Scientist: The target is a DUF2007 domain-containing protein from Myxococcota: MREAPLPTRAPVPACIHPQTFKYFFHRDTVTELWRRLAERYGTLKMNGAFRMMEIEGEHFFLRSVIGGNPITVIRKRSCTDAAIAELHAIFGYEGPP

The starting antibody Fv, numbered sequentially along each chain, is: VH: QVQLQESGPGLVKPSETLSLTCTVSGFSFGNHFDHWVRQAPGKGLEWLGVIGDAGTTNYNTPFTSRLTISVDTSKNQFSLKLSSVTAADTAVYYCARLDFLYDTHWGQGTLVTVSS VL: EIVLTQSPDFQSVTPKEKVTITCRASQSVYDNLHWYQQKPDQSPKLLIKHANELASGIPSRFSGSGSGTDFTLTINSLEAEDAATYYCQQLESFPLTFGQGTKLEIK

Structure prediction before any mutation:
């Protein structure tokens, strides 16, 4: 029996948004993940010219290229550890906030 | 709080190269797309081209042979070179940044006159 | 290339009235359409992004609507400082394009 790999993350250098990370997912799970994210956090916006996808939530932005992987999470000033913990549960990510 | 400022010569002779630099200051985060737009006196806005984070460019069709947009990330600057200019290239030139939230931030514009 | 046609080209308007400006795209741009205001001798200023989303710091008397090919900018209760030229811009397909502009004057 083979278990699916867990998502991973890497920091993204940012001048003013510390703790910005991009999260890497298995290709078979990422499309359904975006559907779940849109249901929870807000409308998915897409742009063909710039090849970008985005959801603006109350506490963070979720952004990617078309294809949806990796997902960059950019925290707003309102963001709390609880908001990130909820996001991590949806991601299936087991690391700290 | 992102601020953009165009700089370069205000007078360029016909057949020479128009060269402008846009300096970006304040905080800027995430992916962004840096544009040049111009406006001839009394006319509308004309999009010239864009450069993205990875250095990928896209130029408006009439300018593909004359226009070069480049970036210097270490200086937080991007630039425009337009070769073989004529009086038709006289305009106010704006730099602009489209940020990751789809907000557009504009420079104040600089007039470039092409004249002998 | 996607052509944006604005209507009217020019409009003279009394303060406090409702103003409607339209932008028609030659093919669908979905919601990838922005509206800008430009006052004389100033840079353009973003008013509306994604057809209907008010930009930060813009008064609530401005609103946008539409999707696909037909878009509308509405100024509800015009103020004197709204005298300007208004442009739509599509961001769906390169080359990016602007409408020809709509100039509003105050009577």
């Amino acid at each position: 029996m083979r278990e699916a790999p867990l998502p991973t993350r890497a920091p993204v250098p940012a001048c003013i948004h510390p703790q910005t990370f991009k999260y890497f997912f298995h290709r078979d799970t990422v499309t359904e993940l975006w559907r779940r994210l849109a249901e929870r956090y807000g409308t998915l916006k897409m742009n063909g010219a710039f090849r970008m996808m985005e959801i603006e939530g109350e506490h963070f932005f979720l952004r990617s290229v078309i294809g949806g992987n990796p997902i960059t999470v950019i925290r707003k000033r309102s963001c709390t550890d609880a908001a990130i913990a909820e996001l991590h549960a949806i991601f299936g990510y087991e690391g700290p906030p | 709080q992102v601020q953009l400022q165009e700089s370069g010569p205000g007078l360029v002779k016909p057949s020479e190269t128009l060269s402008l630099t846009c300096t970006v200051s304040g905080f800027s985060f995430g992916n962004h797309f840096d544009h040049w737009v111009r406006q001839a006196p009394g006319k509308g806005l004309e999009w010239l081209g864009v450069i993205g984070d990875a250095g990928t460019t896209n130029y408006n069709t009439p300018f593909t042979s004359r226009l070069t947009i480049s970036v210097d990330t270490s200086k937080n600057q991007f630039s425009l070179k337009l070769s073989s200019v004529t009086a038709a290239d006289t305009a106010v030139y704006y730099c602009a940044r489209l940020d990751f939230l789809y907000d557009t931030h504009w420079g104040q514009g600089t007039l470039v006159t092409v004249s002998s | 290339e996607i052509v944006l046609t604005q209507s009217p080209d020019f409009q003279s308007v009394t303060p406090k009235e409702k103003v409607t400006i339209t932008c028609r795209a030659s093919q669908s741009v979905y919601d990838n359409l922005h509206w800008y205001q430009q006052k004389p001798d100033q840079s353009p200023k973003l008013l509306i992004k994604h057809a209907n989303e008010l930009a930060s710091g813009i008064p609530s008397r401005f609103s946008g609507s539409g999707s696909g090919t037909d878009f509308t900018l509405t100024i509800n209760s015009l103020e004197a400082e709204d005298a300007a030229t208004y442009y739509c811009q599509q961001l769906e397909s390169f080359p990016l394009t602007f409408g020809q502009g709509t100039k509003l004057e105050i009577k």

Colleague: All structures and binding outcomes here are computed predictions, not laboratory measurements.

Scientist: What does Glu53Trp do in the light chain, LC?

Colleague: The starting design has no reliable placement on the target, so the glutamate's contacts are unknown. The variant ranks worse and is equally hard to place, leaving no structural explanation. The start remains our template.

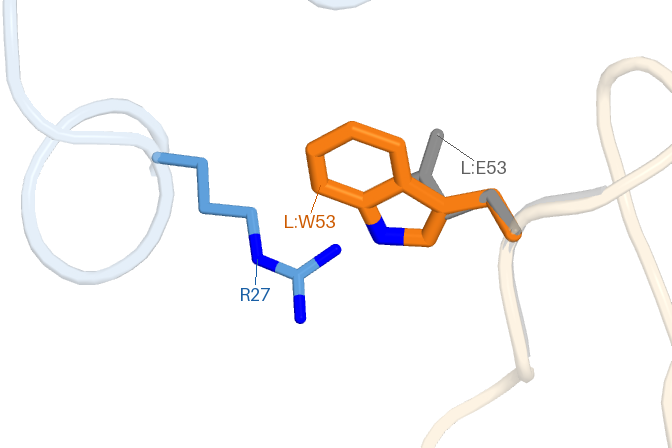
LC Glu53Trp near target Arg27, with the old side chain gray, the new one orange and the target blue. In every panel, a dashed line is a polar contact in that particular model; the description keeps to bonds found in a majority of the models.

Scientist: What about LC Leu91Ile with Asn31Asp and Leu98Met in the heavy chain, HC?

Colleague: Again the old contacts are unknown. This variant ranks better and becomes the template. A defined pose appears: HC Asp31 forms a salt bridge with target Arg63, HC Met98 rests against target Phe50, and LC Ile91 makes a backbone hydrogen bond with target Asn47. Charge pairing and hydrophobic packing plausibly help, but no substitution can be singled out.

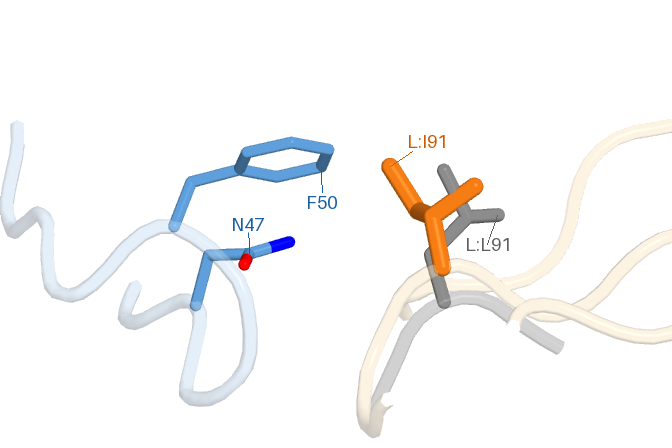
LC Leu91Ile beside target Asn47 and Phe50.

Scientist: And HC Gly30Asp, HC Ala54Gly and LC Asp31Thr?

Colleague: Of the old residues, only LC Asp31 has a steady contact, a salt bridge with target Lys45. The ranking hardly moves, so the template stays. That bridge disappears, HC Asp30 grazes target Ala14 and Cys15, and HC Gly54 finds no partner. The bridge may be dispensable.

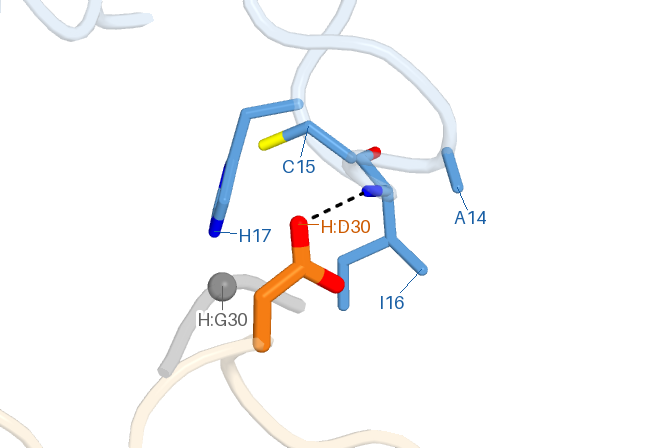
HC Gly30Asp near target Ala14, Cys15, Ile16 and His17.

Scientist: How do HC Phe29Leu, HC Asp103Ile and LC Tyr30Asn fare?

Colleague: HC Phe29 lies against target Ile16 and His17, while the other two lack steady contacts. The modelled interaction gets stronger, and all three are kept. HC Leu29 meets target His17 and Phe61, and the others still sit free. The pose shifts: HC Val50 reaches target Phe50, and HC Phe100 moves from target Ile74 to Met52 and Glu54. HC Asp31 loses its salt bridge, and HC Leu101 leaves target Phe61. The smaller leucine may permit this reseating, though its effect isn't isolated.

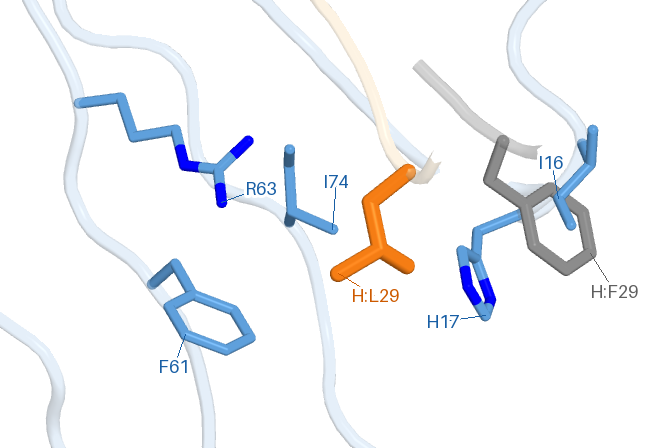
HC Phe29Leu among target Ile16, His17, Phe61, Arg63 and Ile74.

Scientist: What happens with HC Phe33Tyr, LC Ile91Leu and LC Phe94Pro?

Colleague: HC Phe33 covers target Phe50 and Met52, LC Ile91 engages target Asn47 and Ala49, and LC Phe94 touches target Ala49 and Phe50. The variant underperforms in silico and is dropped. The tyrosine keeps both partners, and the leucine bonds to the target backbone at Gly48 and Ala49 but stops packing against Asn47. Proline misses target Phe50. Those losses may outweigh new contacts from HC Phe100 and Leu101.

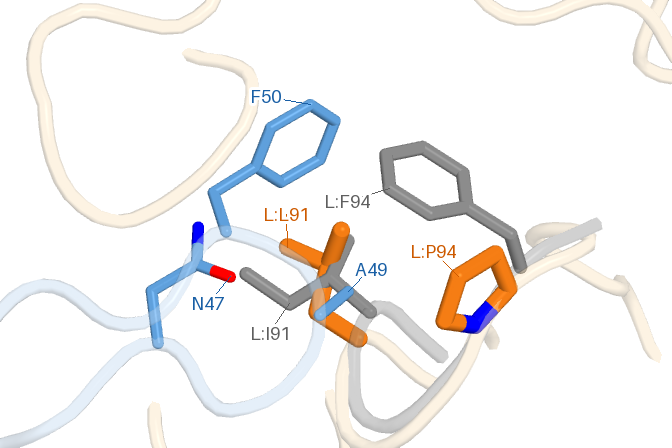
LC Ile91Leu and Phe94Pro with target Asn47, Ala49 and Phe50.

Scientist: What about HC Phe100Tyr alone?

Colleague: The phenylalanine sits against target Met52, Glu54 and Arg63. Predicted binding is essentially unchanged, and the template stands. Tyrosine preserves that packing and hydrogen-bonds to the target backbone at Met53 and Ser64, perhaps only repaying the cost of taking its hydroxyl out of water.

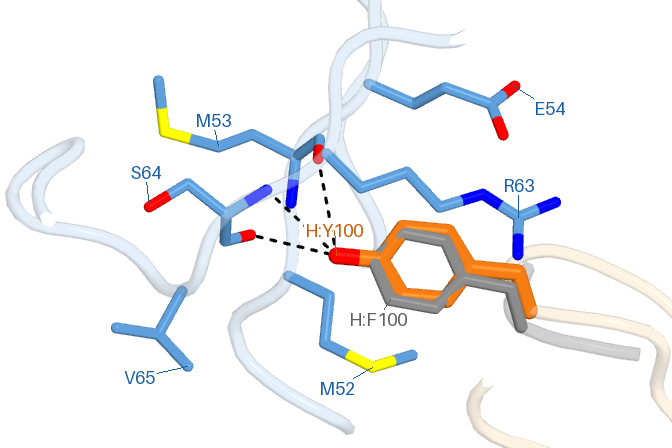
HC Phe100Tyr with target Met52, Met53, Glu54, Arg63 and Ser64.

Scientist: And HC Phe100Asp?

Colleague: It replaces the same ring, with the same three neighbours. This variant is predicted to bind far more weakly and is discarded. No dependable pose remains. Aspartate probably both sacrifices the packing and brings negative charge near target Glu54.

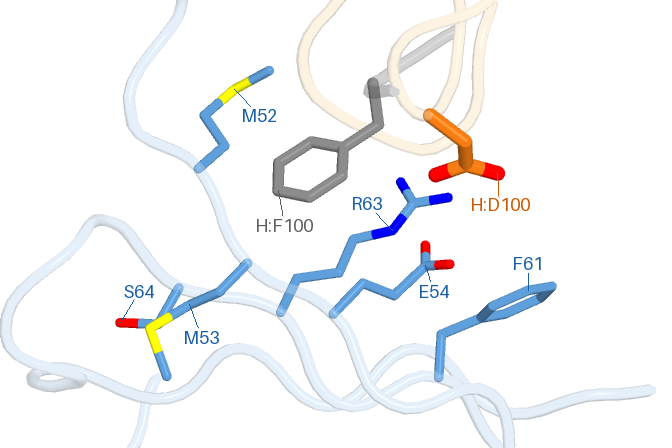
HC Phe100Asp overlaid on the template's pose, near target Met52, Glu54 and Arg63.

Scientist: What does HC Asp99Glu do?

Colleague: The aspartate has no lasting contact. Glutamate outperforms it in silico and joins the template. It makes a backbone hydrogen bond with target Arg63, as HC Asp31 now does. HC Leu29 gains target Ile74, HC Phe100 trades target Met52 and Arg63 for Phe61, and HC Val50 leaves target Phe50. Since the charge is unchanged, the extra length likely lets the loop settle differently.

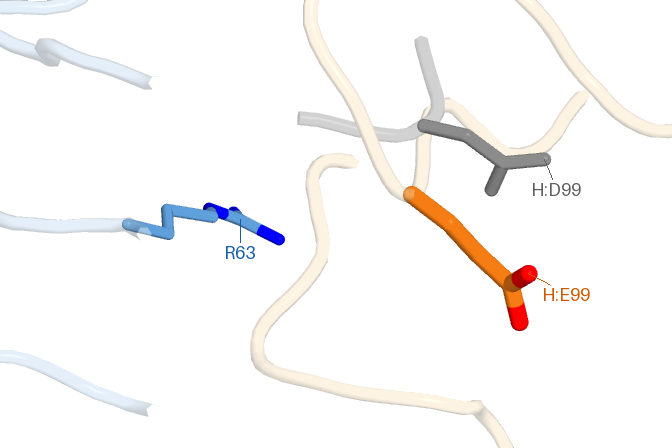
HC Asp99Glu beside target Arg63.

Scientist: How about HC Phe100Trp?

Colleague: The phenylalanine now touches target Glu54 and Phe61. Tryptophan ranks far worse and isn't kept. It contacts target Met52, Glu54, Arg63 and Ser64, but misses Phe61. HC Glu99 also loses its bond with target Arg63, and HC Leu29 leaves target Ile74. The larger ring seems to displace useful neighbours.

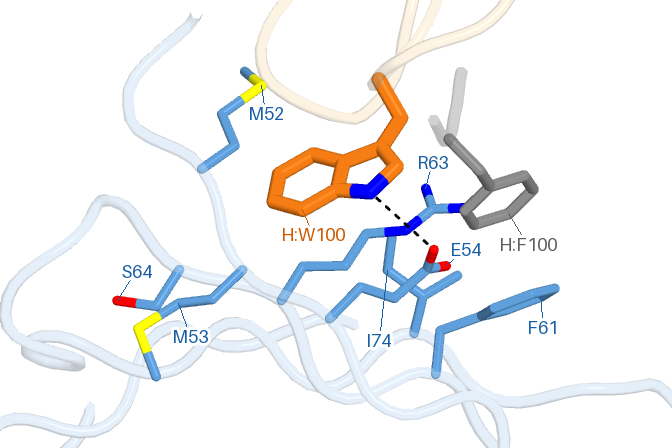
HC Phe100Trp among target Met52, Glu54, Phe61, Arg63 and Ser64.

Scientist: What comes of LC Asp31Lys?

Colleague: The aspartate pairs with target Lys45. Reversing its charge leaves the ranking about level, so the template is unchanged. Lysine has no steady partner, while HC Phe27 picks up target His17. The bridge apparently contributes little, as is common for salt bridges exposed to water.

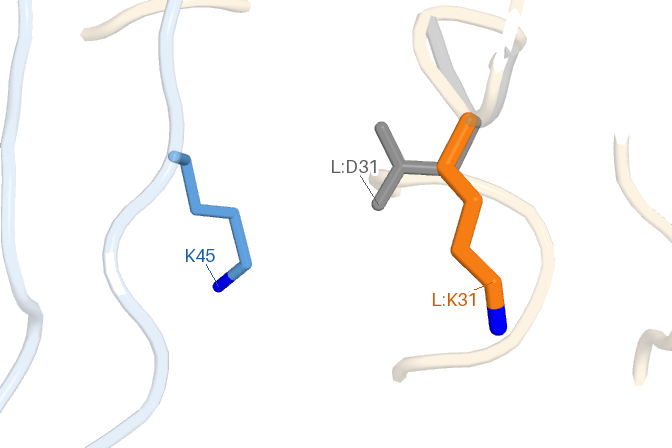
LC Asp31Lys near target Lys45.

Scientist: And HC Ser28Met with LC Asn32Leu and His50Glu?

Colleague: HC Ser28 brushes target Cys15, Ile16 and His17, LC Asn32 skims target Met46 and Asn47, and LC His50 leans on target Lys45. The modelled interaction gets much weaker, and the set is rejected. The variant cannot be placed reliably, so contacts don't reveal which substitution is responsible.

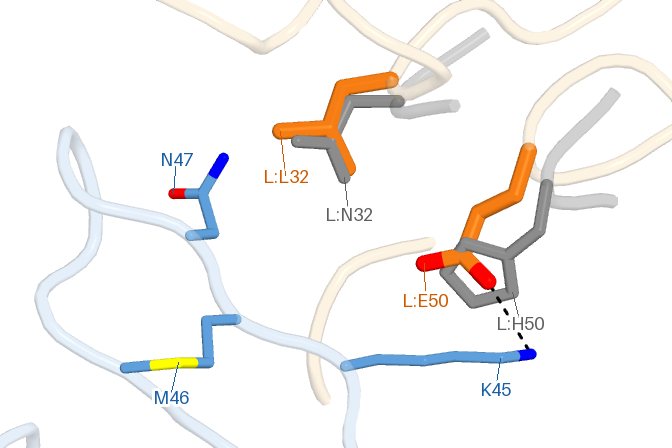
LC His50Glu and Asn32Leu with target Lys45, Met46 and Asn47.

Scientist: What about LC Asp31Glu?

Colleague: This again replaces the aspartate paired with target Lys45. The variant ranks about the same, and aspartate stays. Glutamate keeps the charge but makes no steady contact, further suggesting that the bridge is optional.

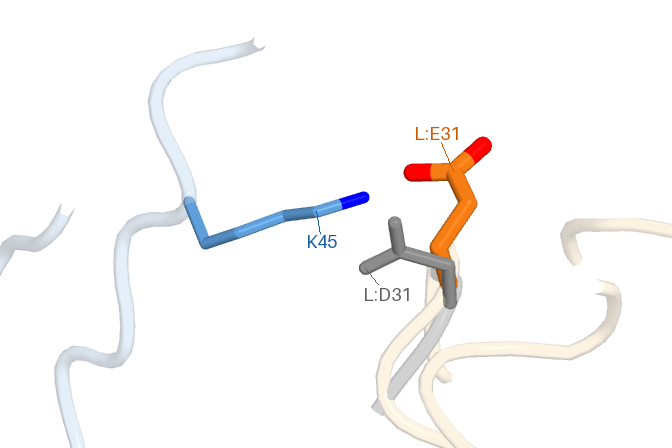
LC Asp31Glu near target Lys45.

Scientist: How do HC Phe27Leu, HC Leu101Ile and LC Phe94Met compare?

Colleague: HC Phe27 contacts target Ala14 and Ile16, HC Leu101 meets target Asn47 and Met52, and LC Phe94 covers target Ala49 and Phe50. The variant is predicted to bind more weakly, so the template holds. HC Leu27 loses contact, HC Ile101 adds target Lys45 and a backbone hydrogen bond with Asn47, and LC Met94 retains both partners. The pose shifts, breaking the bonds from HC Asp31 and Glu99 to target Arg63 and taking HC Phe100 off target Phe61. That may cost more than the new packing returns.

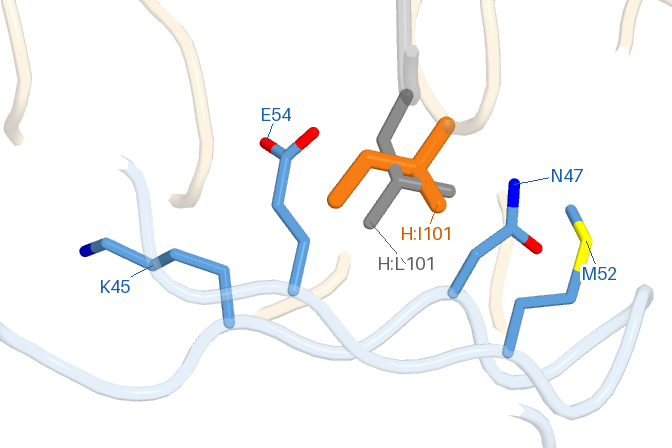
HC Leu101Ile among target Lys45, Asn47, Met52 and Glu54.

Scientist: What does HC Gly30Asp do by itself?

Colleague: The glycine only grazes target Arg63. This variant ranks better and becomes the template. The aspartate packs against target Lys22, forms a salt bridge with it, and makes a backbone hydrogen bond with Arg63. HC Val2, Asp31 and Phe100 gain packing against target Ile16, Met52 and Arg63, respectively. Earlier, this substitution came in a set that changed little. The intervening pose changes may have brought target Lys22 within reach, or its companions may have masked a benefit.

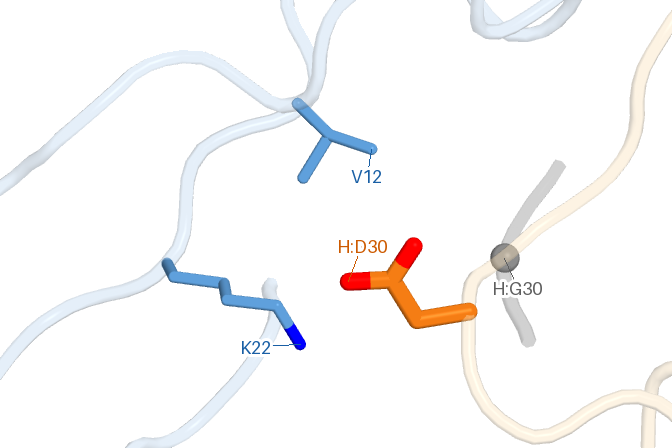
HC Gly30Asp near target Val12 and Lys22.

Scientist: And HC Gly26Trp, Phe27Trp and Asp30Gln?

Colleague: HC Gly26 brushes target Ile16, HC Phe27 rests on target Ala14, and HC Asp30 holds target Lys22 and Arg63. Predicted binding stays much the same, and the template is retained. Glutamine loses the bridge and hydrogen bond, and HC Trp27 only skims target Ala14, but HC Trp26 settles against target Ile16. That hydrophobic contact may offset the losses.

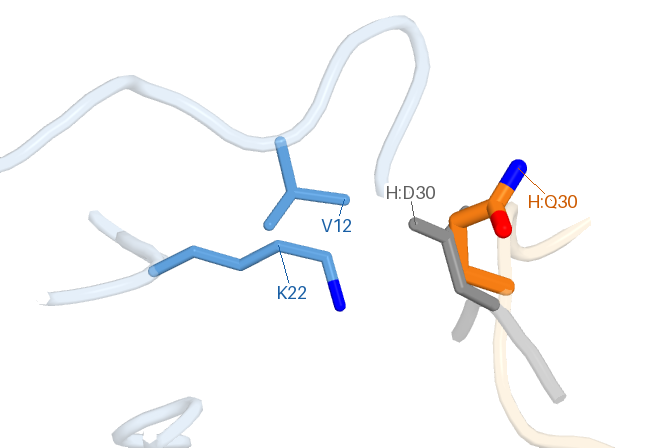
HC Asp30Gln near target Val12 and Lys22.

Scientist: Which design comes out best overall?

Colleague: The one carrying HC Phe29Leu, Gly30Asp, Asn31Asp, Leu98Met, Asp99Glu and Asp103Ile, with LC Tyr30Asn and Leu91Ile. It ranks far better than the start and has a confidently predicted interface: VH: QVQLQESGPGLVKPSETLSLTCTVSGFSLDDHFDHWVRQAPGKGLEWLGVIGDAGTTNYNTPFTSRLTISVDTSKNQFSLKLSSVTAADTAVYYCARMEFLYITHWGQGTLVTVSS VL: EIVLTQSPDFQSVTPKEKVTITCRASQSVNDNLHWYQQKPDQSPKLLIKHANELASGIPSRFSGSGSGTDFTLTINSLEAEDAATYYCQQIESFPLTFGQGTKLEIK

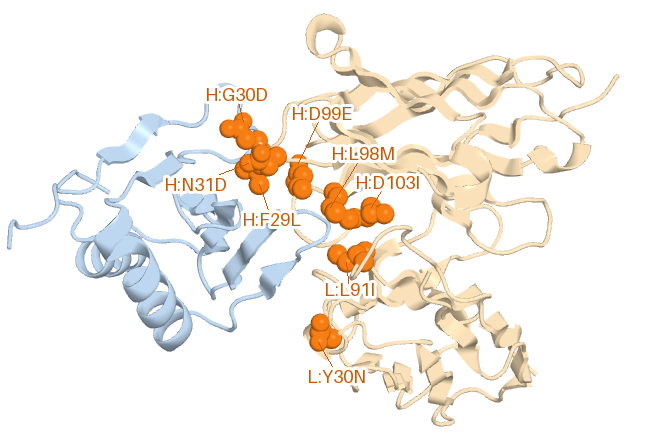
The final complex, with the target pale blue, the binder pale orange and substituted side chains as orange spheres.

Scientist: So what does this target want from a binder?

Colleague: The predictions favor acidic residues at HC 30 and 99, each supported by a single substitution. HC Asp30 pairs with target Lys22, HC Glu99 hydrogen-bonds to target His17, and both join HC Asp31 in backbone hydrogen bonds with target Arg63.

They also favor enclosing target Phe50 with mostly hydrophobic side chains, here HC Phe33, His35 and Met98 and LC Phe94 and Leu96, while HC Leu29 fits against target His17 and Ile74. HC 100, beside target Glu54 and Phe61, suits phenylalanine and tolerates tyrosine on an earlier template, but aspartate and tryptophan are best avoided. Sets replacing LC Phe94 or His50 also fare poorly, though the blame is unresolved. LC 31 is permissive, and extra contacts seem a poor trade when they disrupt the backbone bonds with target Arg63.